# Mutating a minibinder against a Flavobacterium RidA family protein

The starting design is a 66-residue minibinder whose second strand pairs with a strand near the N-terminus of the target, a Flavobacterium RidA family protein.

Target: MIIFTQTVVVKTGNFKTLYISGQIGDGVDLEAQTITTFQNLKKQLSNCNATFKDVVKMNTYVVNFNPEIDLPIFRKVRKEFLGNENYAASTLVGVESLGRKEWLIEIEAIAVVE

Starting design: GPSIKKSLFPELDVEIELIFDEGTEITDMKPYKKDGKYYLRAELNKKYIQIYRLDDDNVLHLISAN

The predicted pose of the binder on its target:
């Protein structure tokens, strides 16, 4: 059994850097999983007294990514959680699979909090 | 709630915090130095051992797990 750290916090001087492991969410389709994935990412941030405003890098992985169908879904859900602001450097890529068959999306992040 | 533990590397004035989901308990956590390098040993659920190395850029790398 592999036990994964959810977040590693490194505190130096006046600020903390949060290395947040890829978050997964339950759901029947991409939209549902994206919502729950963002909810889980929000929870990890809040455990460290942080918000999405503190995220400096975000990497998103979508199984068998089809930009015409999947990108509008992702952007709609992202807007619900982050609004219209672009706080982080961001990458979104398609992958063949994630760690389990049912998982459609995974999001990892790095945040910095003073 | 989550299992959270903090450990300080006093020579570097760097503090590391590990956060695991509910169901995992950090039962011991110790920093140490070996051959000029800084490491962190974490014991999970009184059974599993993970070893991390803190690099020169203050990034923590998992290098061993059982």
């Amino acid at each position: 059994m592999i036990i994964f750290t959810q977040t590693v916090v490194v505190k130096t001087g006046n600020f903390k850097t949060l290395y947040i492991s890829g978050q997964i969410g339950d759901g029947v389709d991409l939209e549902a999983q994206t919502i729950t994935t963002f909810q889980n990412l929000k929870k990890q941030l809040s455990n460290c007294n942080a918000t999405f405003k503190d995220v400096v890098k975000m990497n998103t992985y979508v199984v068998n990514f089809n930009p015409e169908i999947d990108l509008p879904i992702f952007r709609k859900v992202r807007k619900e959680f982050l609004g219209n602001e672009n706080y982080a450097a961001s990458t979104l890529v398609g992958v063949e699979s994630l760690g389990r068959k049912e998982w459609l999306i995974e999001i990892e992040a790095i945040a910095v909090v003073e | 709630g989550p299992s959270i533990k903090k450990s300080l590397f006093p020579e570097l004035d760097v503090e590391i915090e590990l956060i695991f989901d509910e169901g995992t308990e950090i039962t011991d956590m110790k920093p140490y130095k070996k051959d000029g390098k800084y490491y962190l040993r974490a014991e999970l659920n009184k059974k599993y051992i993970q070893i991390y190395r803190l690099d020169d850029d203050n990034v923590l790398h998992l290098i061993s797990a059982n």

Binder E15, E17 and I19 make the backbone hydrogen bonds, while F20, T24, L44 and Y48 gather around target I3. Below, residues belong to the binder unless marked as the target's. All structures and binding effects are computed, and none has been tested experimentally.

## I16H + E17D + I19L

In strand 2, I16 touches target V10, E17 pairs with target V9, and I19 with target Q6 and T7. Would these mutations change predicted binding?

Result: Yes, it is much weaker, with no reliable pose. Losing two β-branched residues and adding aspartate, a poor strand former, may undermine the pairing.

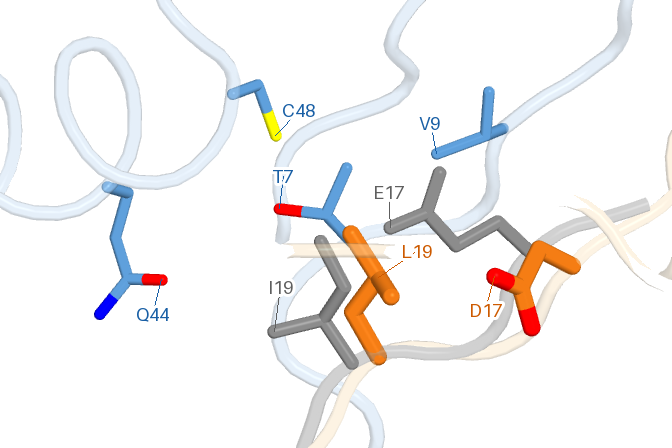
I19L and E17D near target T7, V9, Q44 and C48, with old side chains gray, new ones orange and target residues blue. In every panel, a dashed line is a polar contact in that particular model; only those that persist from model to model count as bonds in the text.

## I19V + T24V

I19 rests against target T7, and loop residue T24 against target I3. What happens to predicted binding?

Result: It stays put, and the starting design remains the current lead. Both valines keep the old contacts, probably because they preserve β-branching.

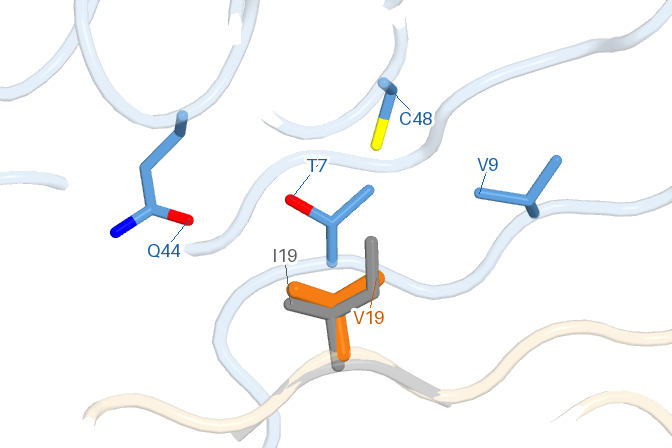
I19V near target T7, V9, Q44 and C48.

## T24I + A42V + Q50W

T24 touches target I3, Q50 in strand 5 hydrogen-bonds to that residue's backbone, and A42 makes no lasting contact. Is this candidate a stronger predicted partner?

Result: No, a weaker one. I24 additionally reaches target M1 and W50 lies against target I3 and F4, but position 50's hydrogen bond and L44's contact with target I3 disappear. D21's hydrogen bond moves from target Q44 to Q6. Extra bulk may not replace a well-placed polar bond.

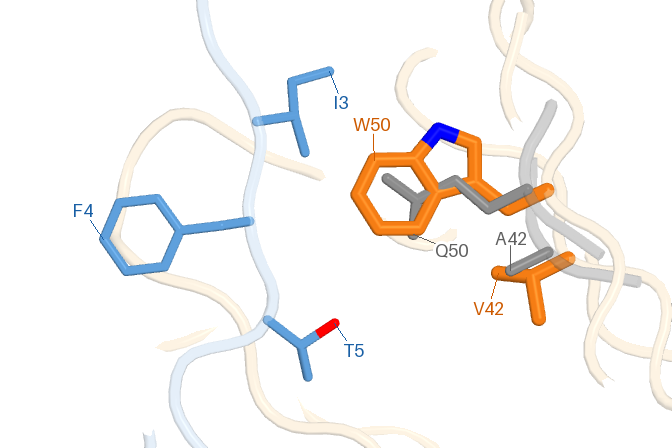
Q50W and A42V with target I3, F4 and T5.

## I16K + F20W

I16 meets target V10, and F20, in the same strand, covers target I3, F4 and T5. Is the binder expected to stick better?

Result: No, much worse, and the model cannot place it reliably. Lysine brings charge to a nonpolar contact, and tryptophan may be too large.

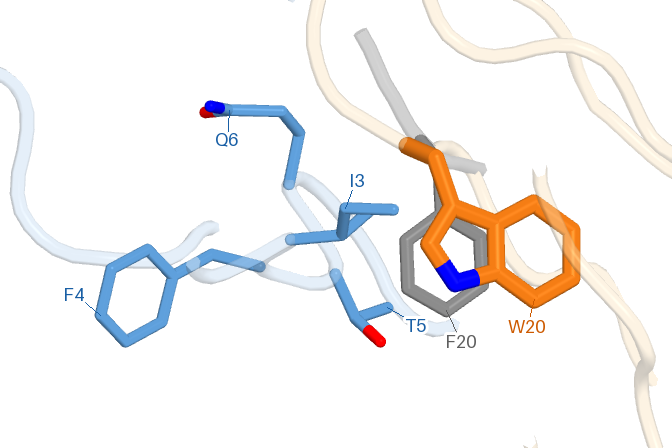
F20W beside target I3, F4, T5 and Q6.

## E17F + F20L

E17 pairs with and leans on target V9, while F20 spans target I3 to T5. Is this a predicted improvement?

Result: No, a large step backward, without a dependable pose. Leucine may cover less than the flat ring, though E17F could also be responsible.

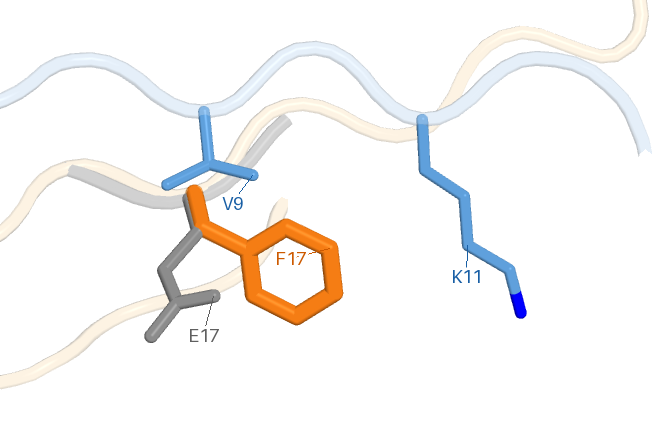
E17F near target V9 and K11.

## E17N + F20I + Y48A

E17 sits against target V9, while F20 and strand 5's Y48 both touch target I3. Do these mutations reduce the modelled hold?

Result: Yes, sharply, leaving the pose uncertain. Removing two rings probably strips much of the packing around target I3.

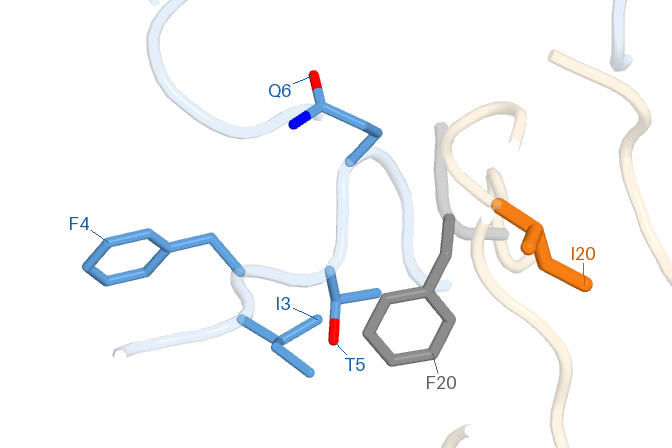
F20I, overlaid on the earlier design's pose, near target I3, F4, T5 and Q6.

## I16V + L18E

I16 and L18 face target V10 and V8, respectively. Would predicted binding differ from the current lead's?

Result: Yes, it is far weaker, and no convincing pose emerges. Glutamate against a valine is the likelier problem, although shortening I16 may contribute.

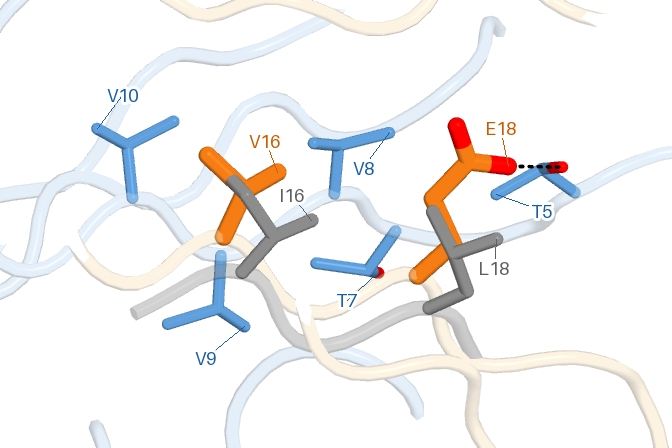
L18E and I16V along target T5 and T7 to V10.

## E17K + L18H

E17 and L18 lie along target V9 and V8. How does predicted binding respond?

Result: It drops steeply, with no settled pose. Histidine may be too polar for target V8, and lysine reverses a charge near target K11.

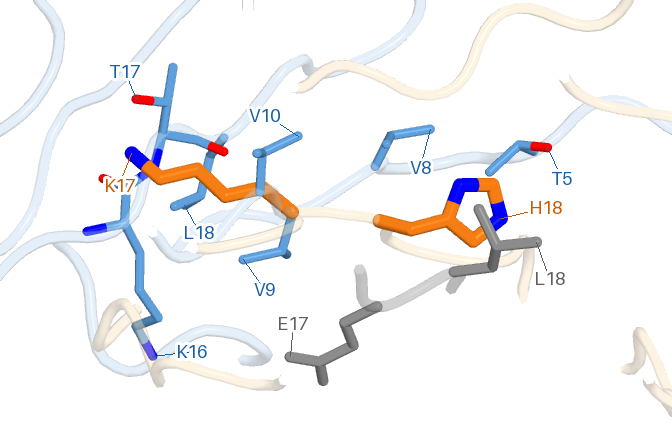
E17K and L18H, overlaid on the earlier design's pose, near target V8, V9 and V10.

## E15P + Y48N

E15 shares a backbone hydrogen bond with target K11, and Y48 touches target I3. Does the target gain a stronger predicted partner?

Result: No, a far weaker one, whose placement is unreliable. Proline has no backbone NH for strand pairing and asparagine offers little nonpolar surface, so both ends of the interface may suffer.

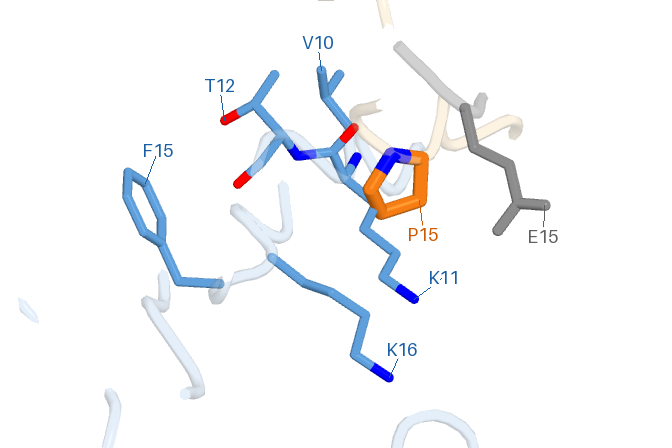
E15P, overlaid on the earlier design's pose, near target V10, K11 and T12.

## I19V + E43V

I19 pairs with target Q6 and T7, while E43 in strand 4 has no regular target contact. Is the binder expected to stick better?

Result: Yes, predicted binding improves, and this becomes the current lead. V19 keeps the same contacts and V43 adds none. Since I19V with T24V was neutral, E43V may be stabilizing the binder's sheet, but it is never tried alone.

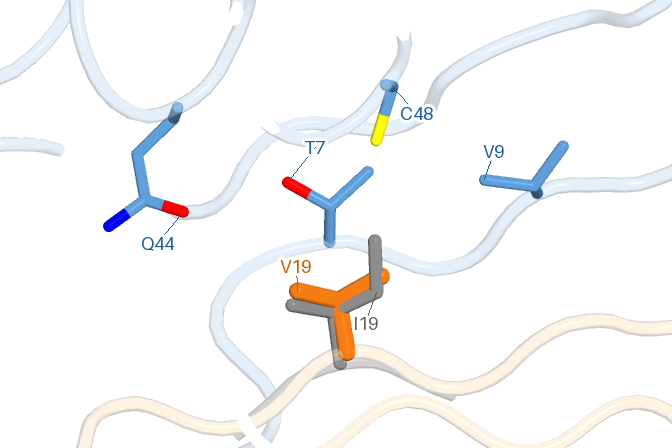
I19V beside target T7, V9, Q44 and C48.

## D13E + Q50T

D13 in strand 2 grazes target K11, T12 and G13, and Q50 bonds to the backbone of target I3. Is this a predicted improvement on the current lead?

Result: No, a major setback. E13 still only brushes the target and T50 loses contact, probably being too short. New hydrogen bonds from D21 to target Q6 and Y52 to target T5, plus Y48 touching target M1, do not compensate.

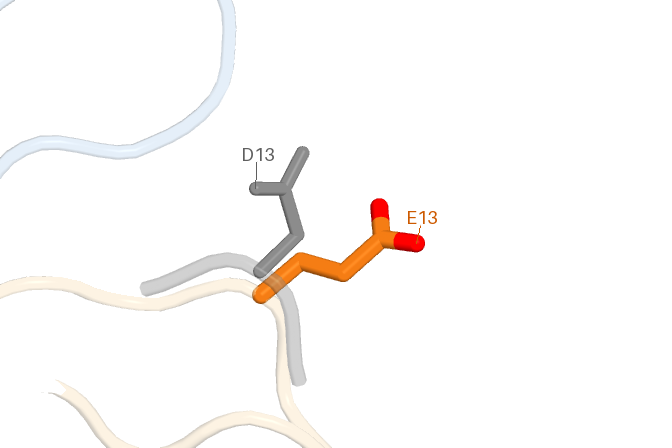
D13E, with no target residue close enough to draw.

## S7A + P10K + A42V

S7 in strand 1, P10 in a loop and A42 in strand 4 all lack steady target contacts. Is the modelled hold reduced?

Result: No, it becomes firmer, giving a new current lead. The new residues make no steady contacts either, but binder K6 no longer sits near target K16. Relieving that like-charge repulsion may help, though no single mutation can be credited.

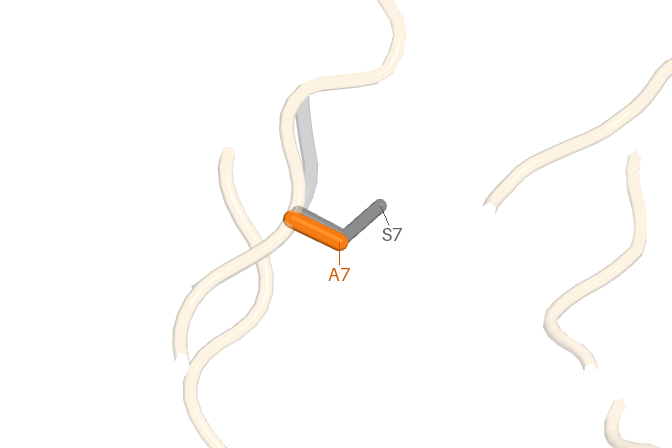
S7A, with no target residue within drawing range.

## L8K + K34E + Y38H

These positions, in strands 1, 3 and 4, do not regularly meet the target. Would the candidate be predicted to bind any differently?

Result: No, essentially the same, so the current lead stays. The replacements also remain off the interface.

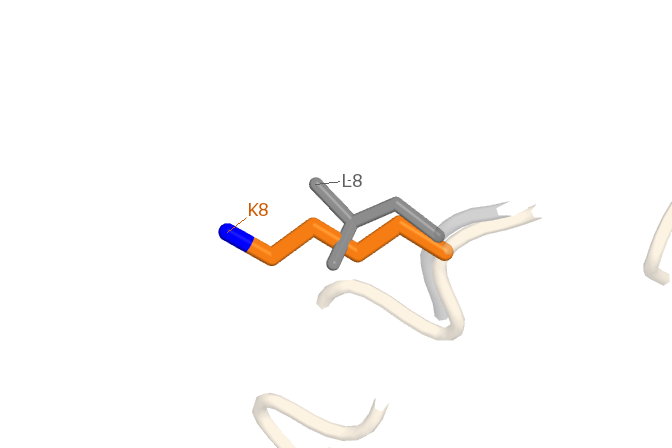
L8K, with no target residue near enough to show.

## V14I + N58D

V14 in strand 2 touches target T12, while N58 in strand 6 skims target V10 and T12. What happens to predicted binding?

Result: It holds level, and neither mutation is kept. I14 and D58 both rest on target T12, suggesting that this edge tolerates modest changes.

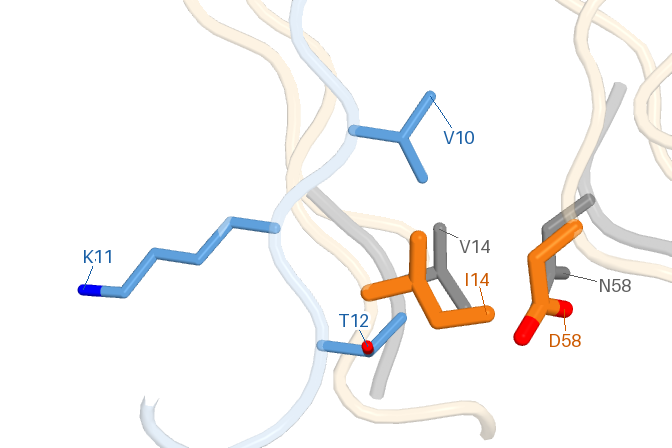
V14I and N58D near target V10, K11 and T12.

## L8K + G23S

Neither L8 nor loop residue G23 contacts the target consistently. Is this a stronger predicted partner?

Result: Yes, and it becomes the current lead. Neither replacement engages the target, and D21 stops packing against target Q6, so contacts do not explain the gain. Serine might stiffen the loop, but G23S is not tested separately.

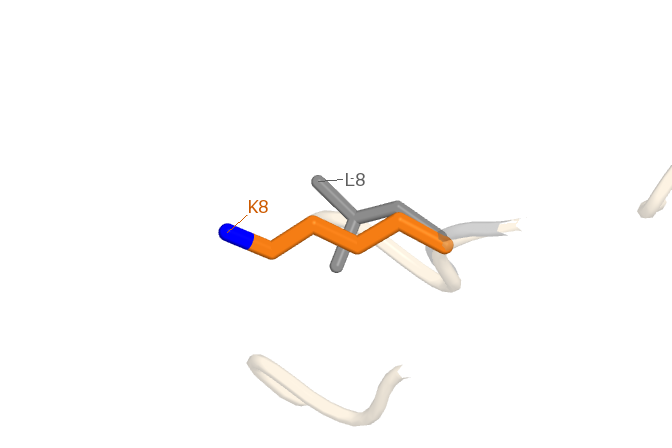
L8K, shown without target residues because none is close.

## F20Y + Q50V

F20 covers target I3 to T5, and Q50 bonds to the backbone of target I3. Is the binder expected to stick better?

Result: No, far worse. Y20 keeps the packing and adds a hydrogen bond to target T5, and D21 touches and bonds to target Q6, but V50 loses contact. As in the other Q50 replacements, the missing backbone bond is the likely cost.

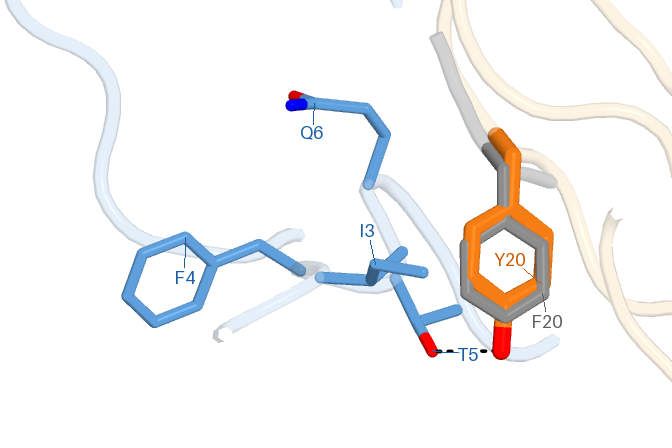
F20Y beside target I3, F4, T5 and Q6.

## What this target wants from a binder

The best design carries S7A + L8K + P10K + I19V + G23S + A42V + E43V. It has a confidently modelled interface and is predicted to bind far better than the start.

Final design: GPSIKKAKFKELDVEIELVFDESTEITDMKPYKKDGKYYLRVVLNKKYIQIYRLDDDNVLHLISAN

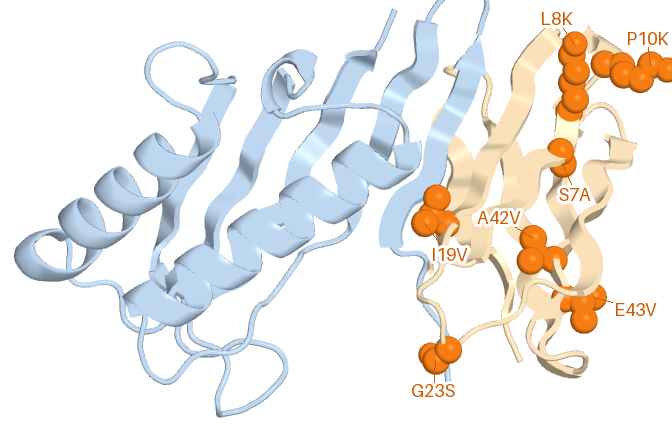
The final complex, with the target pale blue, the binder pale orange and mutated side chains as orange spheres.

The predictions favor an intact strand 2, with positions 15, 17 and 19 pairing along target Q6 to K11. Valine or isoleucine suits position 19, and nonpolar I16 and L18 suit target V10 and V8. Around target I3, they favor an aromatic ring at 20, supported by T24, L44 and Y48, with glutamine at 50 reaching the backbone.

The gains come with changes mostly outside the interface, while the original contacts largely persist. Because mutations arrive in groups, individual rules remain inferences, but the predictions argue against proline in the pairing strand, polar or charged residues at 16 and 18, and replacing E17, Y48 or Q50.